Mutating a nanobody against a Bacteroidota 8-oxo-dGTP diphosphatase

The target was an 8-oxo-dGTP diphosphatase from Bacteroidota, or possibly one domain of it. The site lay mainly on its beta strands and extended onto a helix and nearby loops. All structures and changes in binding described here were a computer model's predictions, not laboratory measurements.

The target sequence was: MIEVTCAIIVAEDGKVLVAQRSESMSHPLKMEFPGGKIESAETAEQCLIREIKEELDVDIQILSELNSNQHAYPGFSVNLIPFVCRITGGEIVLKEHAAYAWLDNSELPDLDWVAADVPVVMNYLNHIDTL

The starting nanobody was: QVQLQESGGGLVQPGGSLRLSCAASGFTSGLFASSWVRQAPGEGREWVSSILSINGRTYYADSVKGRFTIARDNVKNTLYLLMDSLKSDDTAVYYCAKGNGFDYGKIQVDYWGQGTQVTVSS

Predicted starting complex, target first:
């Protein structure tokens, strides 16, 4: 089981940051919430802050943790741990991803998501509906 | 090396129509957002419309919604803006813009065209 974290980064107007994986990545050109694999000797939260700085060059504040999603691929499984975040500093610089967009919640279901992210998207949308 | 060249501007009467074109060359990979931005005399740049590669969806400023149509021809690598029901308020220089970041009305532009003048006047 590979432990992976991702950031659901929300702007003040409620738009959500989505990122497109580069052509050189696995799952090329698929959409994802950015994040990465948790390394030894770090928490999920520490990993996420590090990964977002490495990938997008911004500082984030974690606001809450949502339910994780376990997803099976051929030959391995992923436990994807999502956090709702906001940007606290910096401007987005794409260091690894091909592109980004700030989108309304209604636009999220129709994107070509990485398979492991699909339940996370739907869980997030259900979560904000109950607030 | 990378070039965006607009064409199709001109003088048109109120209620008239124009089609703007933006020919793109020198790109080695597709860009995420293709946009039109305009600048009226003495004013800042105003986002007009975008089309995104990820969903093919088109986005419009409220001021042009229902009158303007953005379209892309990936074979010719050309972006279009079809402008109908033109008003004097649409008078501006229209710029083609491309980039890899999109935030409704605030686009991260990596490349700008030189602009084409649209004048709506009787």
């Amino acid at each position: 089981m590979i432990e992976v974290t991702c950031a659901i980064i929300v702007a003040e107007d409620g738009k959500v940051l989505v990122a497109q994986r580069s052509e050189s990545m696995s799952h090329p050109l698929k959409m994802e919430f950015p994040g990465g694999k948790i390394e030894s000797a770090e928490t999920a939260e520490q990993c996420l802050i590090r990964e977002i700085k490495e990938e997008l060059d911004v500082d984030i504040q974690i606001l809450s943790e949502l339910n994780s999603n376990q997803h099976a691929y051929p030959g391995f499984s992923v436990n994807l741990i999502p956090f709702v975040c906001r940007i606290t500093g910096g401007e987005i610089v794409l260091k690894e991803h091909a592109a980004y967009a700030w989108l309304d919640n209604s636009e999220l279901p129709d994107l070509d998501w990485v398979a492991a992210d699909v339940p996370v998207v739907m869980n997030y949308l259900n979560h904000i509906d109950t607030l | 090396q990378v070039q965006l060249q607009e064409s199709g501007g001109g003088l048109v009467q109120p209620g008239g129509s124009l089609r703007l074109s933006c020919a793109a060359s020198g790109f080695t990979s597709g860009l995420f957002a293709s946009s039109w931005v305009r600048q009226a005399p003495g004013e800042g740049r105003e986002w007009v419309s975008s089309i995104l590669s990820i969903n093919g969806r088109t986005y419009y400023a409220d001021s042009v919604k229902g009158r303007f149509t953005i379209a892309r021809d990936n074979v010719k690598n050309t972006l279009y803006l079809l402008m109908d029901s033109l008003k004097s308020d649409d008078t501006a220089v229209y710029y083609c813009a491309k980039g890899n970041g999109f935030d409704y009305g605030k686009i991260q532009v990596d490349y700008w065209g030189q602009g084409t003048q649209v004048t709506v006047s009787s």

Residues are numbered sequentially along each chain, not by an antibody scheme. At the start, all three of the binder's complementarity-determining regions (CDRs) met the target. In CDR1, Phe32 rested on the target strand running from Ala99 to Ala101. In CDR2, Ile54 lay against target Met31 and Leu111, while Arg57 and Tyr59 engaged target Glu107 on the helix. In CDR3, Asn100 and Phe102 made backbone hydrogen bonds to the strand bearing target Tyr100 and Trp102. Each variant was made from the best design so far and compared with it.

The first variant combined L31R in CDR1 with Y104P in CDR3, and it ranked better. Binder residue 31 had no stable contact as either leucine or arginine. Binder Tyr104 had leaned on target Lys15 and hydrogen-bonded to target Glu107, and proline kept only the Lys15 contact. Losing a hydrogen bond does not explain a gain. Proline may have steadied the loop by restricting its backbone, but neither mutation was tested alone. Both were carried forward.

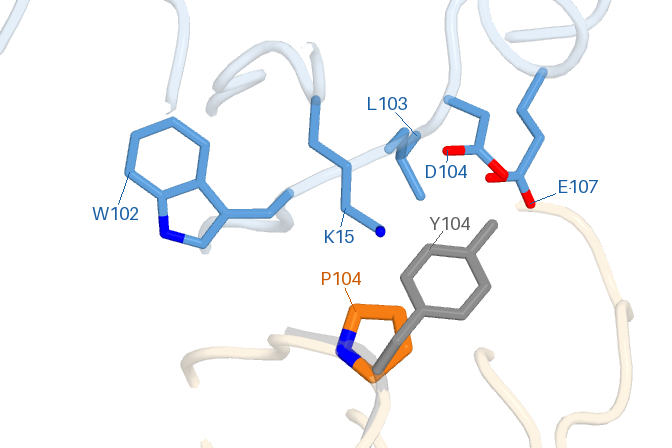
Y104P is shown beside target Lys15, Trp102 and Glu107, with the old side chain in gray, the new one in orange and target residues in blue. Each close-up shows one of several predicted models, with close polar atoms joined by dashes; a bond that most other predictions lack is treated as absent in the text.

Next came F32L in CDR1 with N55R and Y59K in CDR2, a set predicted to impair binding severely. By this stage binder Phe32 had no lasting contact, Asn55 only grazed target Glu107 and Leu111, and Tyr59 lay against Glu107 and hydrogen-bonded to it. The model could not place the variant reliably, so there were no new contacts to interpret and no single mutation to blame. The set was dropped.

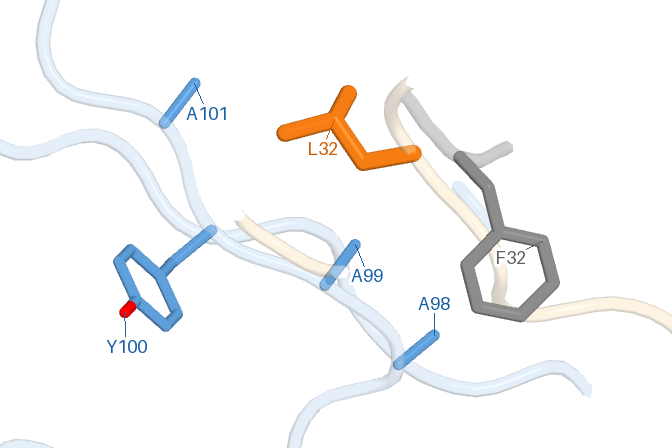
F32L is shown near target Ala98, Ala99, Tyr100 and Ala101, with the variant laid onto the earlier design's pose.

A variant with L52S, I54L and R57L, all in CDR2, ranked far worse and was discarded. Serine gave up binder Leu52's faint touch on target Leu103, while Leu54 reached target Met31 and Leu111 as isoleucine had. Binder Leu57 still lay against target Glu107 but, having no charge, could not keep arginine's salt bridge. In CDR3, Asp103 gained a salt bridge to target Lys15 as Pro104 lost contact with that lysine. Putting a hydrocarbon in place of Glu107's positive partner was a plausible cost, though the mutations were not separated.

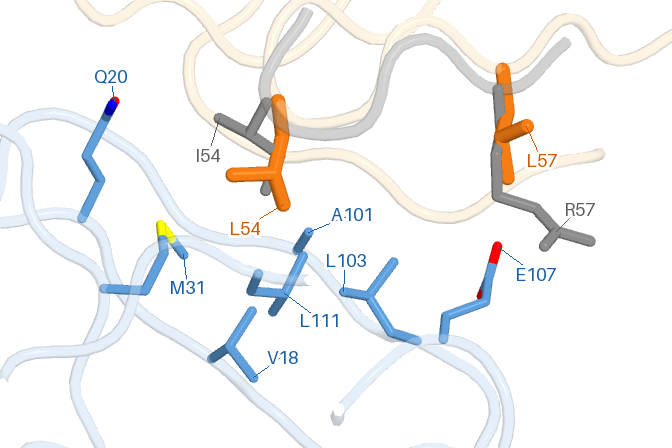
I54L and R57L are shown with target Met31, Leu103, Glu107 and Leu111.

With N100G alone in CDR3, the nanobody was expected to be a weaker binder. Glycine preserved the backbone hydrogen bond to target Tyr100 but lost asparagine's contact with target Ala99. Glycine also frees the backbone, and a looser loop may have been harder to hold against the target strand. Asparagine stayed.

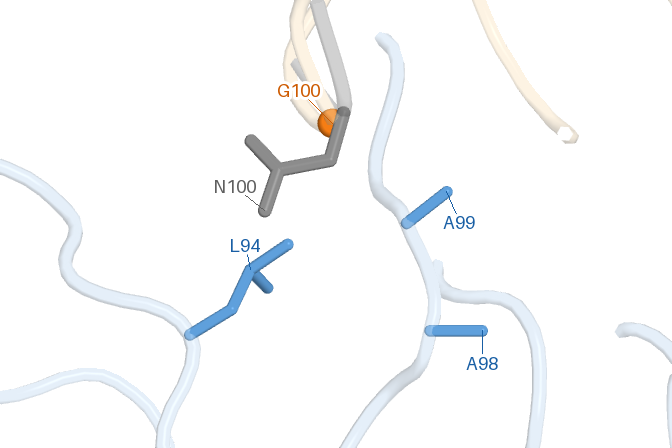
N100G is shown next to target Leu94, Ala98 and Ala99.

G30S in CDR1, together with N55L and R57L in CDR2, made the nanobody much less likely to bind, by the model. Binder residue 30 lost a marginal contact with target Gln20. The new Leu55 settled against target Leu111, but binder Ile54 came away from both Leu111 and target Met31. Once again, Leu57 touched target Glu107 without a salt bridge. Two large setbacks now shared R57L, which suggested that the charge pair mattered, although disturbed hydrophobic packing could also have contributed here. None of these mutations was kept.

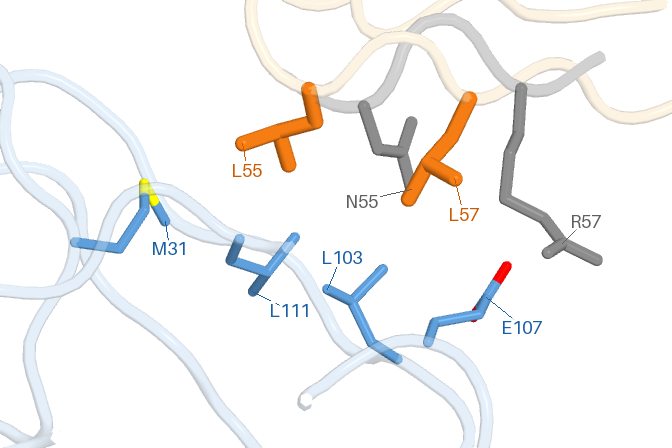
R57L and N55L are shown among target Met31, Leu103, Glu107 and Leu111.

The combination of T58A in CDR2 with G99S and D103R in CDR3 was predicted to improve binding. Binder residues 58 and 99 had no persistent target contact before or after. At binder position 103, arginine kept aspartate's contact with target Trp102 and added a salt bridge to Asp13, in a target loop. A long, positive side chain suits an acidic neighbor, but the bridge cannot be assumed to have caused the gain, since the other mutations could have altered loop shape. All three were carried forward.

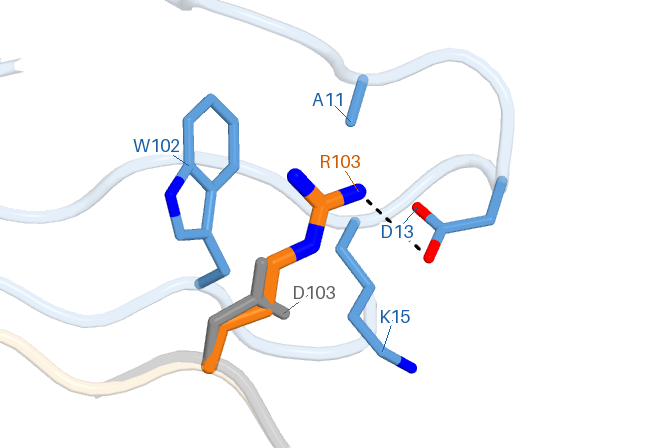
D103R is shown with target Ala11, Asp13, Lys15 and Trp102.

Q108I, a single mutation in CDR3, ranked better and was adopted. Glutamine had hydrogen-bonded to target Tyr100, whereas isoleucine only brushed it. Elsewhere, binder Arg57 gained a salt bridge to target Asp110. The improvement belonged to this mutation, but the local contacts did not explain it. One possibility is that the branched side chain changed how CDR3 sat, with the distant bridge a by-product of that shift.

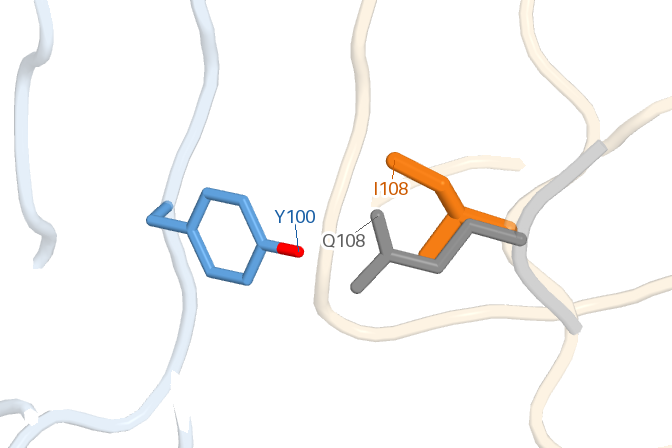
Q108I is shown beside target Tyr100.

Removing a hydroxyl from CDR2 with Y59F left predicted binding about the same. Phenylalanine still rested on target Glu107 but could not hydrogen-bond to it, and binder Phe102 picked up a contact with target Leu103. The hydrogen bond therefore seemed dispensable, or else the new packing made up for it. The best design so far kept its tyrosine.

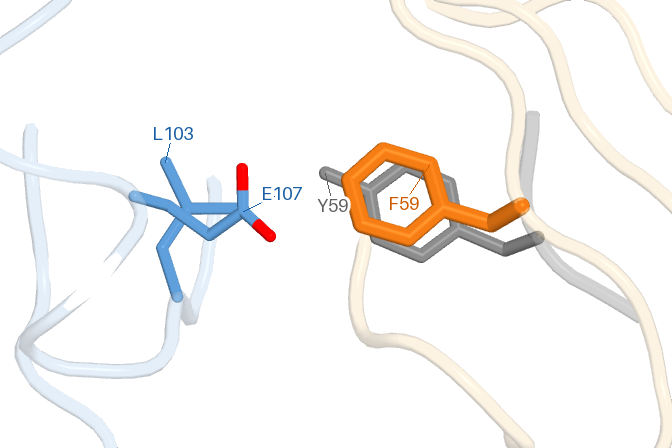
Y59F is shown with target Leu103 and Glu107.

The CDR3 mutation R103Y ranked about level with the best design so far. Tyrosine exchanged the salt bridge to target Asp13 for a hydrogen bond and lay against target Ala11 and Lys15 as well as Trp102. The bridge between binder Arg57 and target Asp110 disappeared. A ring with a polar tip apparently suited this mixed surface as well as arginine did, but its broader contact brought no advantage, and Arg103 remained in the binder.

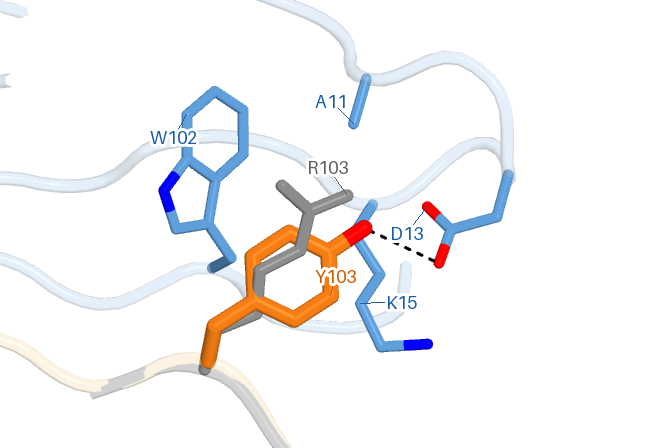
R103Y is shown against target Ala11, Asp13, Lys15 and Trp102.

The variant carrying G101Y in CDR3 was expected to be a far weaker binder. Glycine had scarcely reached target Tyr100, while tyrosine pressed against target Ile92, Tyr100 and Trp102 and hydrogen-bonded to Trp102. Those added contacts did not account for the loss. Binder residue 101 sat between the residues that paired with the target strand, so a bulky ring there may have strained the loop or crowded the pairing. Glycine was retained.

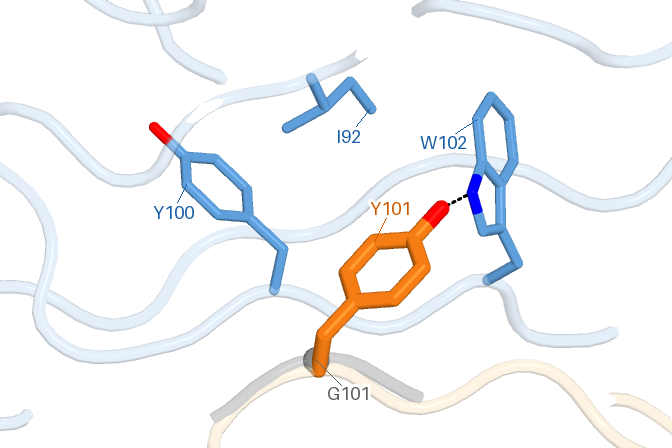
G101Y is shown among target Ile92, Tyr100 and Trp102.

I54P and R57D in CDR2, made along with R103Q in CDR3, ranked far worse. Beforehand, binder Ile54 had contacted target Met31, Arg57 had bridged to target Glu107 and Asp110, and Arg103 had paired with target Asp13 while resting on Trp102. Afterward the model found no trustworthy arrangement of the complex. Aspartate could have been repelled by the acids that Arg57 had attracted, and proline could have distorted CDR2, but these were inferences from chemistry alone. The variant was set aside.

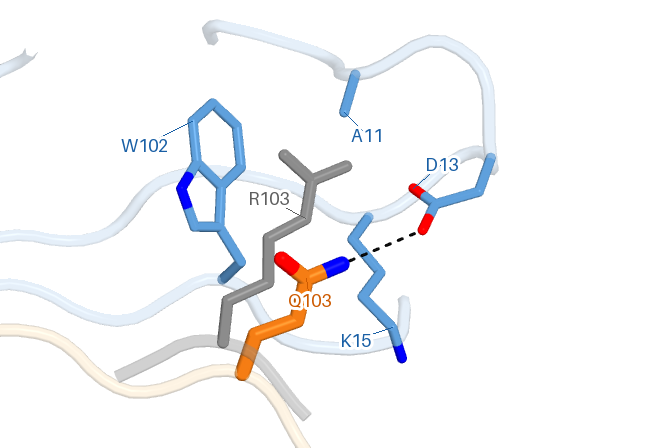
R103Q is shown near target Ala11, Asp13, Lys15 and Trp102.

On its own, F102I in CDR3 was predicted to impair binding. Isoleucine kept the backbone hydrogen bonds to target Tyr100 and Trp102 and the contact with target Ala101. The visible loss came farther along the loop, where binder Pro104 parted from target Lys15. The flat aromatic ring may have supported the loop in a way that a smaller, branched side chain could not. Phenylalanine stayed.

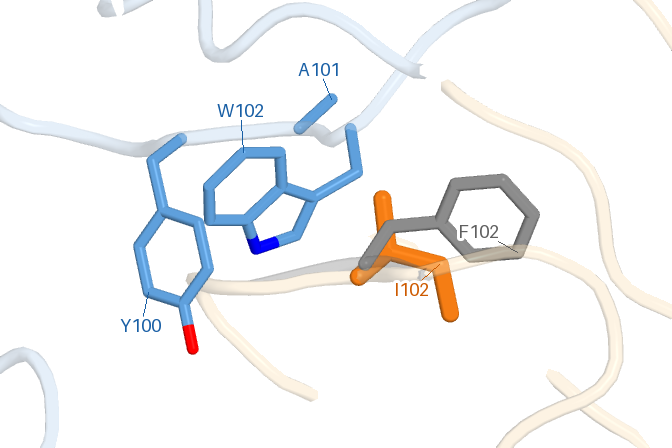
F102I is shown along target Tyr100, Ala101 and Trp102.

Reversing a CDR3 charge with R103E made little difference to the ranking. Glutamate still lay on target Trp102, but the salt bridge to target Asp13 was gone, as was the one from binder Arg57 to target Asp110. Neither bridge therefore appeared essential, a further reason not to credit the earlier gain to D103R's charge. What arginine, tyrosine and glutamate shared was contact with the tryptophan. The mutation was not adopted.

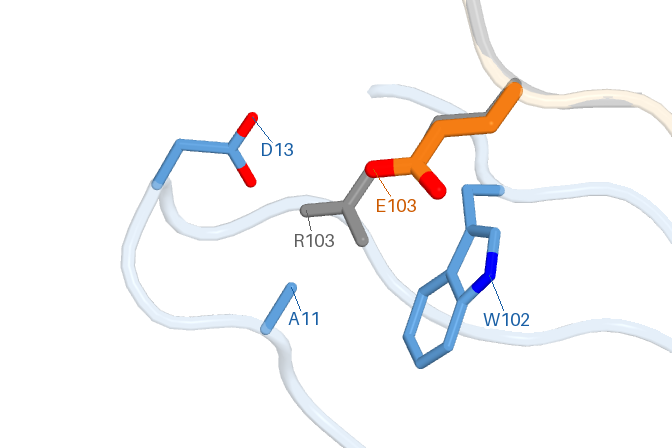
R103E is shown with target Ala11, Asp13 and Trp102.

After N100M in CDR3, the nanobody was about as likely to bind as before, by the model. Methionine held the backbone hydrogen bond to target Tyr100 but lost asparagine's contacts with target Leu94 and Ala99. Because that packing could go at no evident cost, flexibility became a better explanation than lost contact for the earlier glycine result. The best design so far was unchanged.

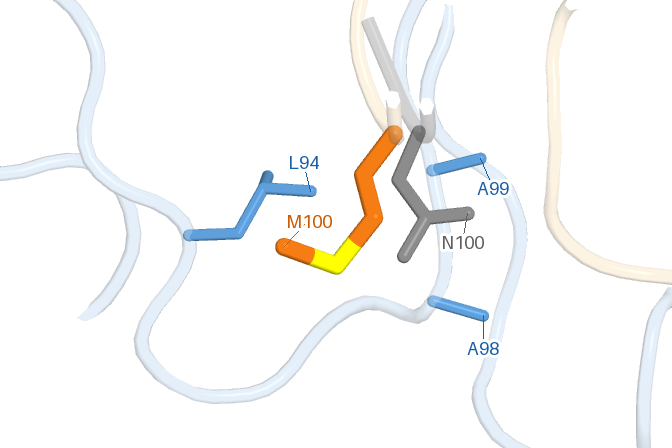
N100M is shown beside target Leu94, Ala98 and Ala99.

G101A added a methyl group to CDR3 and was predicted to be roughly neutral. Alanine turned glycine's glancing contact with target Tyr100 into closer packing. The position evidently did not require glycine, which pointed to size as the likelier trouble with tyrosine. With no gain to keep, glycine remained.

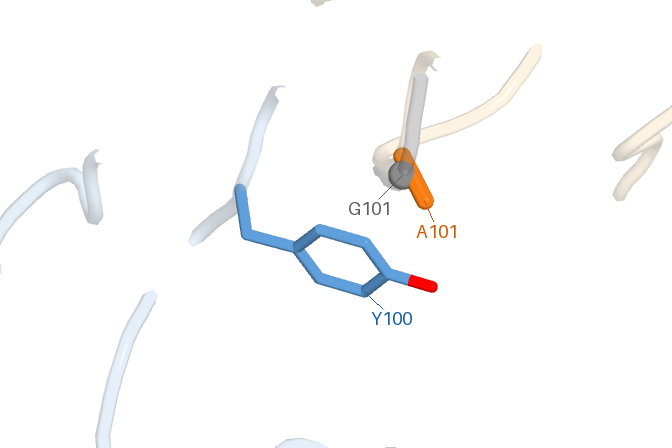
G101A is shown next to target Tyr100.

Pairing S29L in CDR1 with N100R in CDR3 gave a variant that ranked worse and was not kept. Leucine lost serine's light touch on target Glu23. Arginine preserved both the packing against target Leu94 and Ala99 and the backbone hydrogen bond to target Tyr100. Such similar contacts offered no clear explanation, and either mutation could have been responsible.

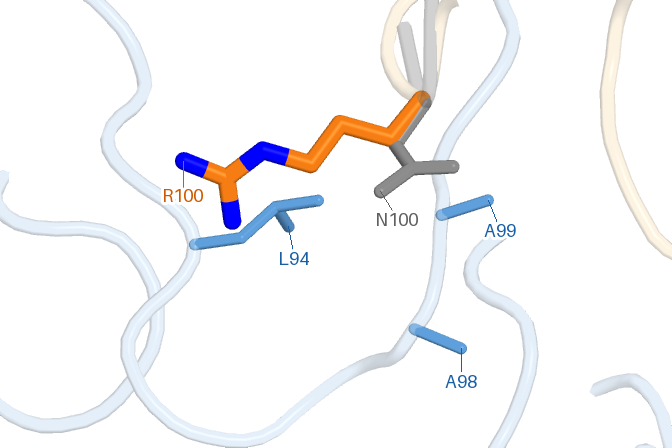
N100R is shown with target Leu94, Ala98 and Ala99.

The best design overall was the one completed by Q108I, which also carried L31R, T58A, G99S, D103R and Y104P. It ranked far better than the starting nanobody, and its interface was predicted with confidence.

Its sequence was: QVQLQESGGGLVQPGGSLRLSCAASGFTSGRFASSWVRQAPGEGREWVSSILSINGRAYYADSVKGRFTIARDNVKNTLYLLMDSLKSDDTAVYYCAKSNGFRPGKIIVDYWGQGTQVTVSS

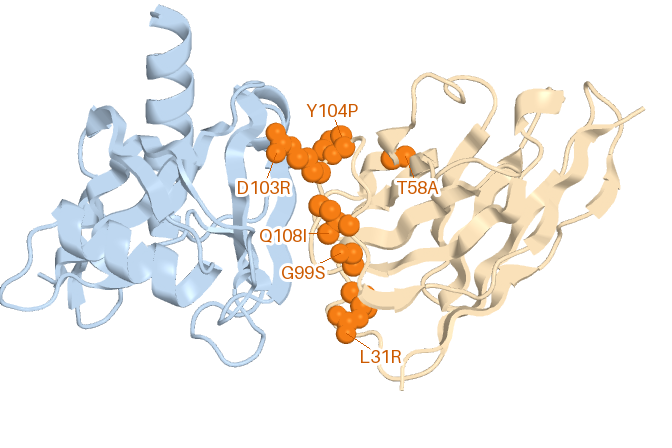
The whole final complex is shown with the target in pale blue, the binder in pale orange and the side chains that differ from the start as orange spheres.

The predictions favored a binder whose CDR3 paired, backbone to backbone, with target Tyr100 and Trp102. Within that loop they favored asparagine or methionine over glycine at position 100, a small residue such as glycine or alanine at 101, and phenylalanine over isoleucine at 102. Binder position 103 lay on target Trp102 and accepted arginine, tyrosine or glutamate about equally. Proline at binder position 104, against target Lys15, belonged to a favorable pair of mutations, and isoleucine was preferred to glutamine at 108.

In CDR2, the predictions favored keeping Arg57 opposite target Glu107, an aromatic ring at position 59 beside the same acid, and the hydrophobic Ile54 on target Met31, although the evidence for these came mostly from combined mutations. The main things to avoid were bulk at binder position 101 and, less certainly, a hydrophobic or acidic replacement for Arg57. Extra contacts alone did not reliably improve predicted binding to this target.